Researcher: What surface does this nanobody cover on its target, elongation factor 1-beta from a Candidatus Woesearchaeota archaeon?

Target: MAGIIITFKVVLESPEVDFEAVKDKVISAIEGYDCDIGNATIEEVAYGIKAIKIIFLMDEKKGGTENLEEKLKEIEGVSSVEVLDVRRAVG

Starting nanobody: EVQLVESGGGLVQAGGSLRLSCAASGFTLRGNFVYWYRQAPGKEREWVAAIGSKDRTLYADSVKGRFTISRDNSKNTVYLQMNSLKPEDTAVYYCNVYQFLPDGNMAEYWGQGTQVTVSS

Modelled complex:
């Protein structure tokens, strides 16, 4: 059983979205999924539109990230969730 | 210069214990992901344990209950406590660190390894 390192890009809906409030909800949802968040950064992907880039450690026994992705998409202010990277343990 | 140095390996009889250390220089281990791997002669490298940035721990099934990974940020060091050692635990043990960068990327580092030999 291995730990996997996952990077999400969570794109916010509009410039009016309170990005700190959404970031806090996204972090809480990932931590509530029994994950260890290593890093969370905010970037602008278009004029006024921000994304949250989150790197976290997840137990491979949790399966894929699909349930977590859907949970994040339900957060008010979230437009999309992209999986940018998945690093599985070798061996 | 960034370095990871493993230590604490050696020869031990089956049933014994060893504590491995992974000491970092050139960067801090606080808040980073750290893995232990091992590689026996003629075999592929296999994952052993991981510790997350908030000290959540994960273990391979073959070592669960016998090995404990931990971090001491004051010494910039991660440990692998290995109890109830078996001859099949004989391997070179490597630490592997993912350092989080301000731009949202990761840097990956490997140590040179420390030999653990478990005699029957």
């Amino acid at each position: 059983m291995a730990g996997i390192i996952i990077t999400f890009k969570v794109v916010l809906e509009s410039p009016e979205v309170d990005f700190e409030a959404v970031k806090d909800k996204v972090i809480s949802a990932i931590e509530g999924y029994d994950c260890d968040i290593g890093n969370a950064t905010i970037e602008e992907v278009a004029y006024g539109i921000k994304a949250i880039k989150i790197i976290f450690l997840m137990d491979e026994k949790k399966g894929g990230t699909e349930n977590l992705e859907e949970k994040l998409k339900e957060i008010e202010g979230v437009s999309s969730v992209e999986v940018l990277d998945v690093r599985r343990a070798v061996g | 210069e960034v370095q990871l140095v493993e230590s604490g390996g050696g020869l031990v009889q089956a049933g014994g214990s060893l504590r491995l250390s992974c000491a970092a220089s050139g960067f801090t281990l606080r808040g980073n992901f750290v893995y232990w791997y091992r590689q026996a002669p003629g075999k592929e490298r296999e994952w052993v344990a991981a510790i997350g940035s908030k000290d959540r721990t994960l273990y391979a099934d073959s070592v669960k209950g016998r090995f404990t990974i931990s971090r001491d940020n004051s010494k910039n060091t991660v440990y692998l406590q290995m109890n109830s050692l078996k001859p099949e635990d004989t391997a070179v043990y490597y630490c592997n660190v993912y350092q989080f960068l301000p731009d949202g990327n990761m840097a990956e580092y490997w140590g040179q390894g420390t030999q653990v030999t478990v005699s029957s």

Modeller: It covers a sheet face with exposed hydrophobic residues, I5, I55 and L57, and an acidic rim formed by E31, D34 and D36. Numbering runs sequentially along each chain, without an antibody scheme. Every structure and binding outcome here is predicted, and none is measured.

Researcher: The first candidate is G52K/Y98N, in CDR2 and CDR3. How does it fare?

Modeller: It brings a large predicted loss. Binder G52 lies just against target D36 and L57, while Y98 rests on target I5. The candidate has no reliable pose, so crowding by lysine and removal of the aromatic ring are both only possible causes.

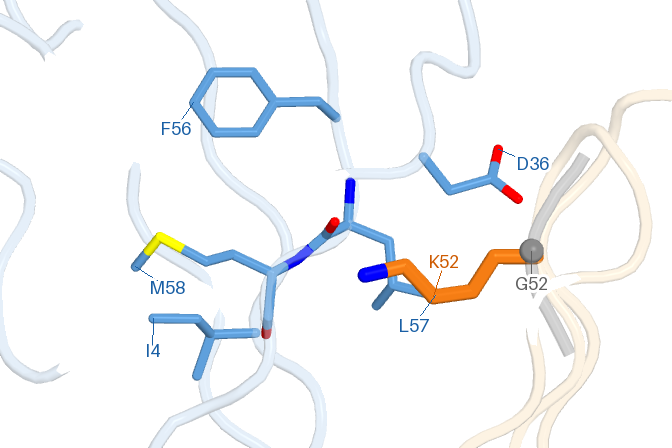
G52K laid onto the earlier design's pose, with the old side chain gray, the new one orange and target residues, including D36 and L57, blue. In every panel, a dashed line is a polar contact in that particular model; the text follows the consensus of the predictions, so the two can differ.

Researcher: What about R56K/M106Q, again in CDR2 and CDR3?

Modeller: The predicted effect is neutral, and the starting design stays. Binder K56 keeps arginine's salt bridge to target D34 and the backbone hydrogen bond to D36, though not the bond to D34's backbone. Q106 only grazes target I55 and R87, where methionine packs against both and I5. Binder Y98 picks up R87, and N105 loses its hydrogen bond to target K53. The two substitutions could be harmless or could offset each other.

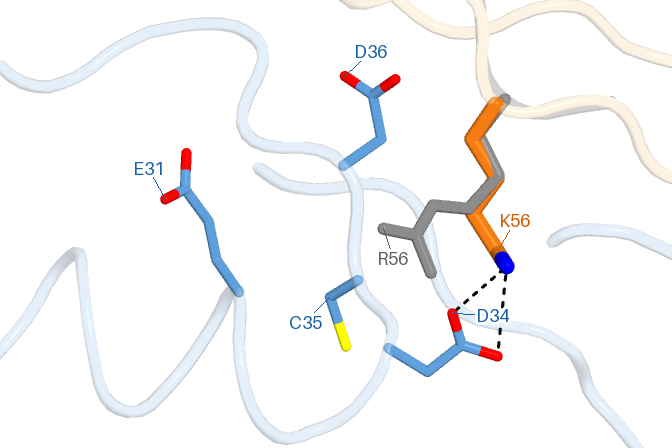
R56K beside target E31, D34, C35 and D36.

Researcher: And F33L, in CDR1?

Modeller: That candidate is far less likely to bind, by the model. Binder F33 sits centrally, against target I5, G38, F56 and L57, and with leucine no dependable pose emerges. Glycine leaves the sheet open at G38, and a broad, flat ring probably covers that spot better than a smaller, branched side chain.

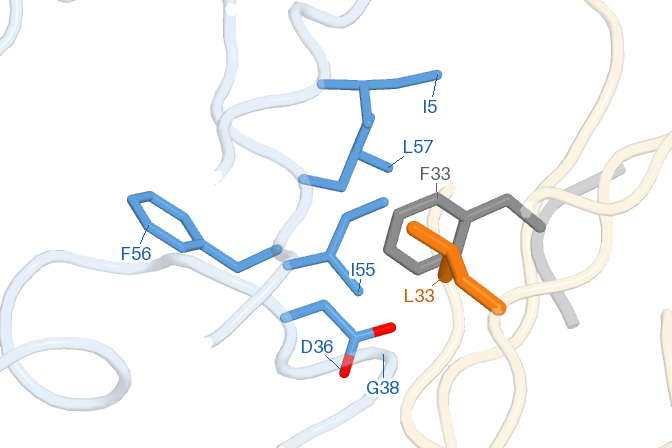
F33L among target I5, G38, F56 and L57.

Researcher: How does Y98L/N105D do, with both substitutions in CDR3?

Modeller: The predicted effect is strongly negative. The substitutions replace the ring on target I5 and the amide bonded to target K53. Aspartate could in principle pair with that lysine, but the complex is too uncertain to show this or to separate the two effects.

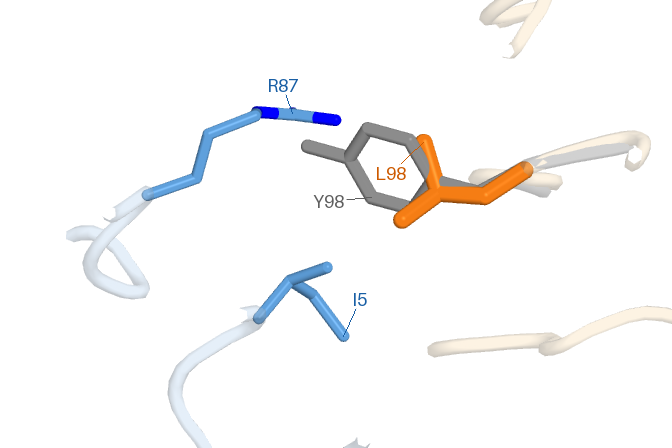
Y98L near target I5 and R87.

Researcher: What happens with K54R, in CDR2?

Modeller: It gives a predicted gain and becomes the best design so far. Like lysine, binder R54 forms a salt bridge with target E31, lies against D36 and bonds to it through the backbone. Arginine's broader charged group may suit the acidic rim better, but the unchanged contacts don't establish why.

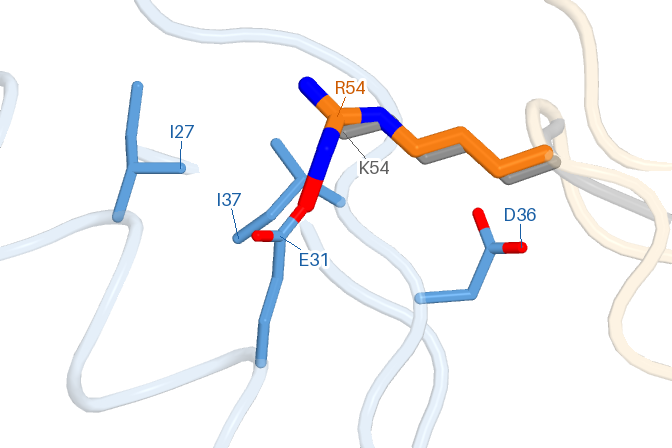
K54R with target I27, E31, D36 and I37.

Researcher: With R54 in place, what does Y35F do in CDR1?

Modeller: The candidate is more likely to bind, by the model, so F35 is carried forward too. The ring still packs against target I5 and L57, while the hydroxyl's bond to the G3 backbone disappears. Binder R56 gains contact with target C35, and binder S53 loses its side-chain bond to D36. Burying a hydroxyl means stripping away its water, and perhaps the bond to G3 doesn't repay that cost.

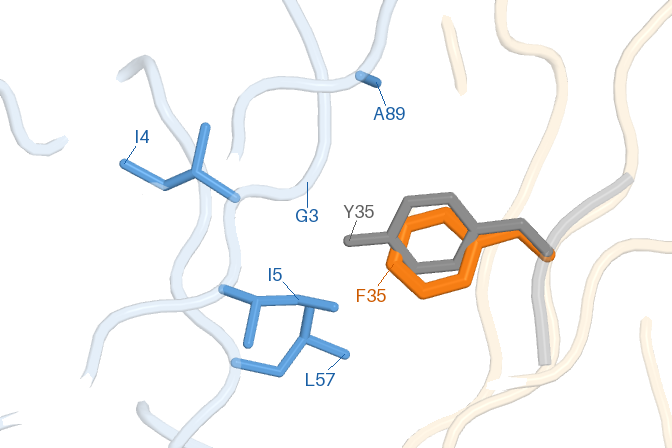
Y35F next to target G3, I5 and L57.

Researcher: And M106I, in CDR3?

Modeller: A large predicted loss follows. Methionine spans target I5, I55 and R87, whereas isoleucine reaches only I55. Binder N105 loses its bond to target K53, although binder S53 regains its bond to D36. The earlier glutamine candidate also sheds contacts here without an overall loss, so the trouble may be isoleucine's branching close to the backbone.

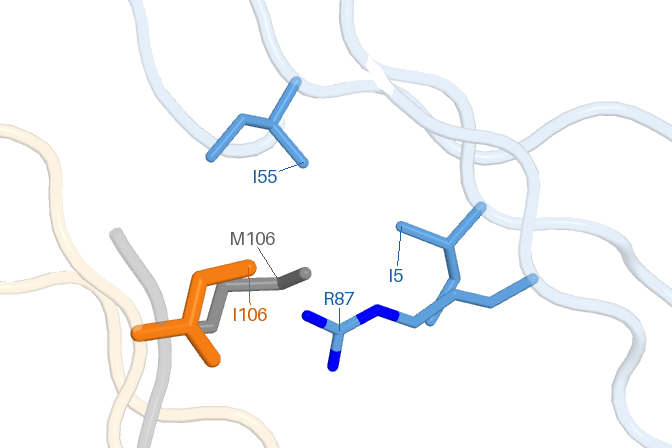
M106I facing target I5, I55 and R87.

Researcher: What comes of G104E, in the same loop?

Modeller: The predicted effect is heavily negative. Glycine sits lightly against target N39, T41, K53 and I55. Glutamate makes a salt bridge with K53 but also approaches the like-charged target E43, and binder N105 loses its bond to K53. New contacts, from binder S53 to target D36 and binder W110 to target G91, don't compensate. Repulsion may contribute, as may the loss of glycine's backbone freedom.

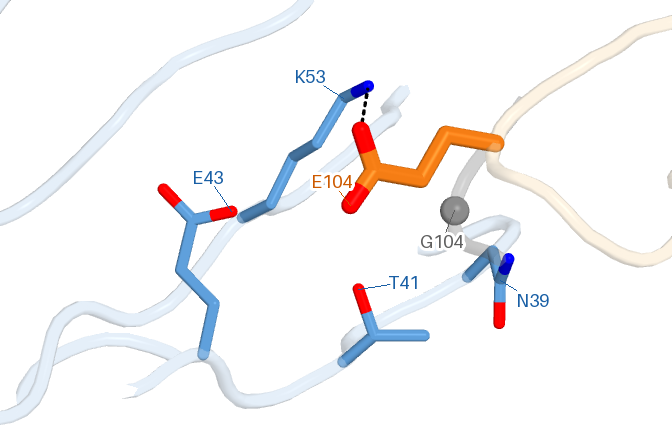
G104E near target N39, T41, E43 and K53.

Researcher: How about F100H, also in CDR3?

Modeller: The prediction is essentially unchanged, so F100 stays. Histidine lies against the same target residues, G38, N39 and I55, while binder F33 trades contact with I37 for I55. A more polar ring seems able to cover this partly polar patch equally well.

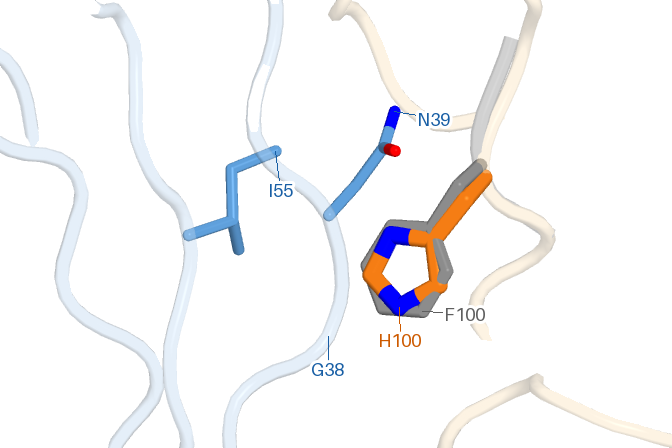
F100H over target G38, N39 and I55.

Researcher: What does Y98L do on its own?

Modeller: It makes the design much less likely to bind, by the model. Leucine merely brushes target I5 and R87. Binder M106 also comes off I5, W47 leaves target A89, and N105 loses target K53, against one new bond from binder R56 to the E31 backbone. Tyrosine appears to support the packing around it as well as making its own contact.

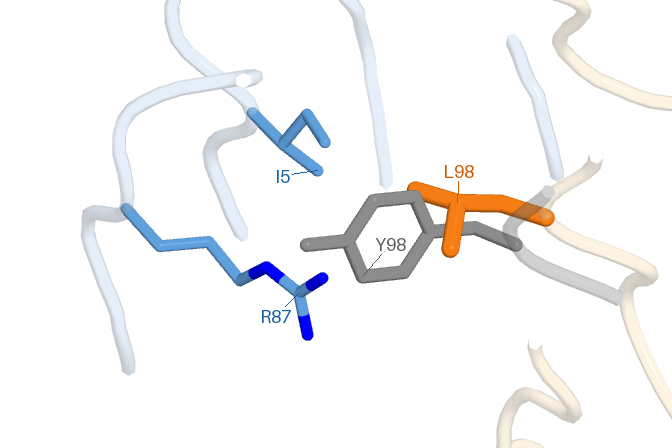
Y98L alongside target I5 and R87.

Researcher: And G52N/D103H, in CDR2 and CDR3?

Modeller: The pair produces a steep predicted loss. Beforehand, binder G52 has only slight contact with target D36 and L57, and D103 with target K53. Afterwards, the binder cannot be placed with confidence. Asparagine might crowd the interface, or losing a negative charge near K53 might hurt, but neither is isolated.

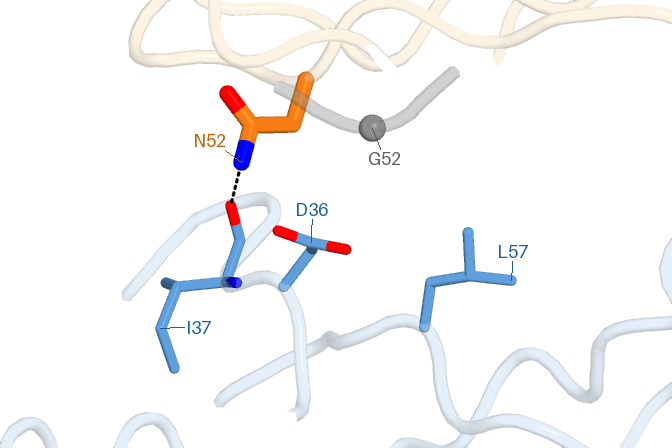
G52N close to target D36, I37 and L57.

Researcher: What is the result of F100S?

Modeller: The predicted loss is large. Serine touches only target N39, giving up G38 and I55. Since histidine is tolerated at this CDR3 position, what matters is probably the size and flat face of a ring more than strict hydrophobicity.

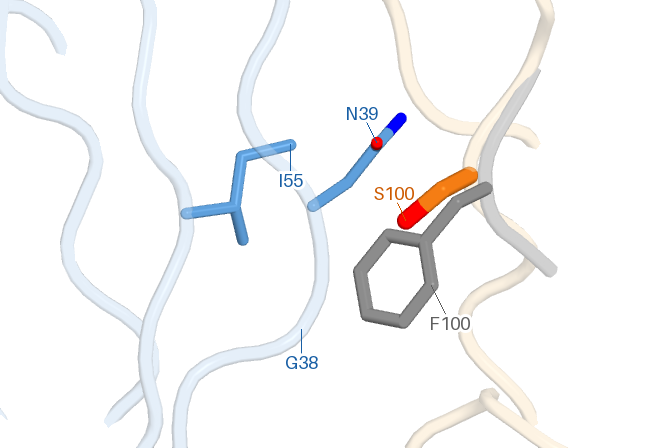
F100S by target G38, N39 and I55.

Researcher: How does L58K fare, at the end of CDR2?

Modeller: Its predicted effect is negative. Leucine packs against target L57 and D59, while lysine leaves both and only skims D34. Binder S53 and R54 lose their backbone bonds to target D36, and W47 loses A89. Despite the nearby acids, nonpolar packing here seems more useful than charge, perhaps because it keeps CDR2 seated.

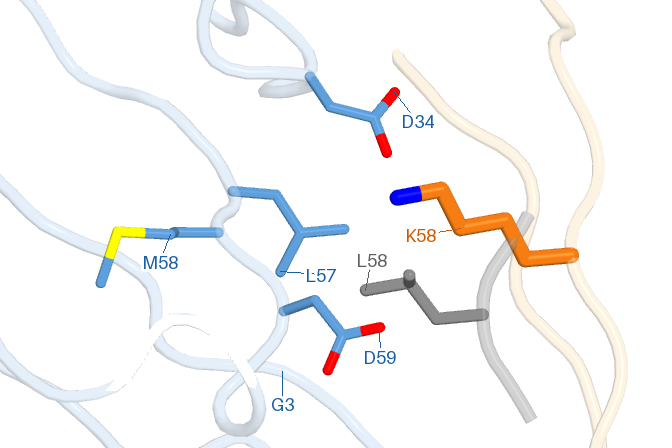
L58K with target D34, L57 and D59.

Researcher: What about Y98P/L101D, in CDR3?

Modeller: This candidate is far less likely to bind, by the model. It replaces the tyrosine on target I5 and a leucine that hardly meets target N39, and no trustworthy pose results. Losing the ring fits the Y98L result, but proline's backbone constraint or the added charge could also contribute.

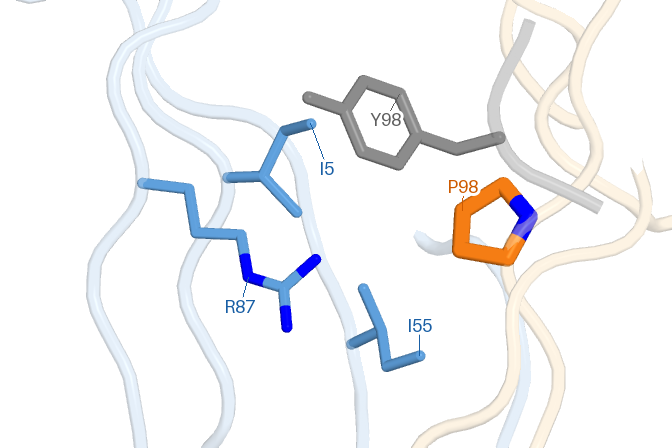
Y98P near target I5, I55 and R87.

Researcher: And S53A/R56K, both in CDR2?

Modeller: Together they yield a predicted gain, and both join the best design so far. Binder A53 keeps the backbone bond to target D36 but drops serine's contact with G38. K56 keeps the D34 salt bridge and the backbone bond to D36, giving up C35 and the bond to D34's backbone. These contacts don't explain the gain, and neither substitution can take the credit alone.

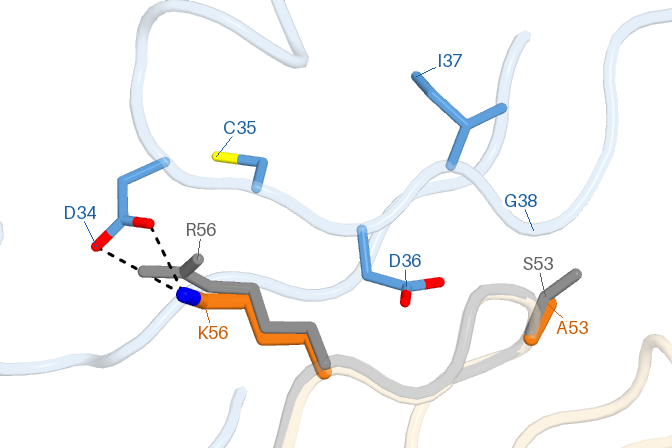
S53A/R56K along target D34, C35, D36, I37 and G38.

Researcher: What does L58I do?

Modeller: There is no real predicted change, so L58 remains. Isoleucine packs against target L57 and D59 just as leucine does. Set beside the lysine result, this suggests that the position needs nonpolar bulk but tolerates different branching.

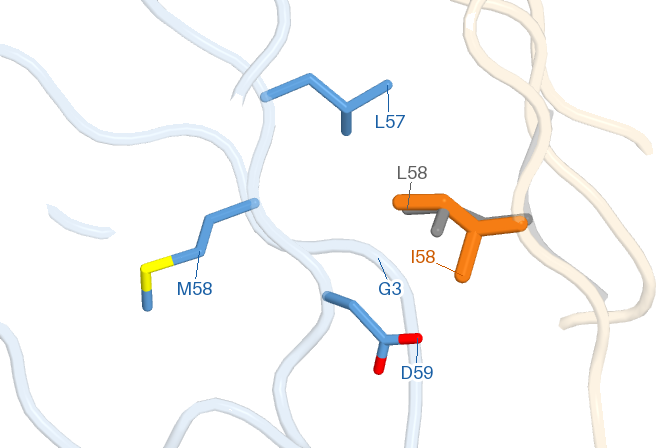
L58I against target L57 and D59.

Researcher: Which design is best overall?

Modeller: The one carrying Y35F/S53A/K54R/R56K, which has a confidently modelled interface and a large predicted gain over the start.

Final nanobody: EVQLVESGGGLVQAGGSLRLSCAASGFTLRGNFVFWYRQAPGKEREWVAAIGARDKTLYADSVKGRFTISRDNSKNTVYLQMNSLKPEDTAVYYCNVYQFLPDGNMAEYWGQGTQVTVSS

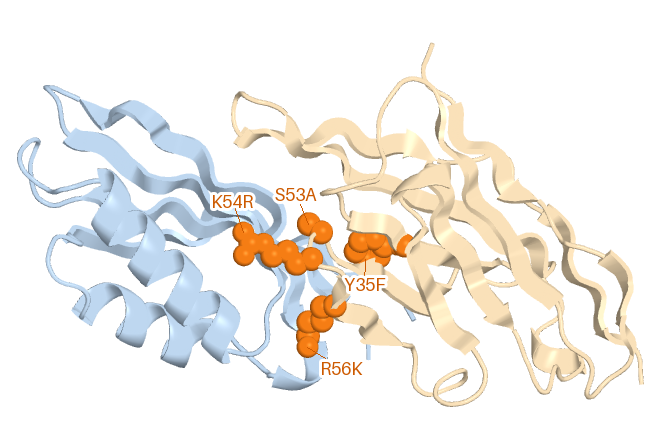
The final complex, with the target pale blue, the binder pale orange and the side chains that differ from the start as orange spheres.

Researcher: So what does this target want from a binder?

Modeller: The predictions favor rings over its exposed sheet: binder F33 at the center, F35 and Y98 on target I5, and phenylalanine or histidine at 100, over target G38 and I55. Binder 58 suits leucine or isoleucine against target L57, and methionine at 106 reaches across I5, I55 and R87.

At the acidic rim, they favor arginine at binder 54 for target E31 and a positive side chain at 56 for D34. The CDR2 backbone bonds to D36, so alanine suffices at 53.

They argue against smaller, nonaromatic side chains at binder 33, 98 and 100, isoleucine at 106, lysine at 58 and glutamate at 104. Keeping G52 looks prudent, though its replacements appear only in pairs. An extra polar contact is no guarantee of a predicted gain, as the hydroxyl at 35 and the salt bridge at 104 both illustrate.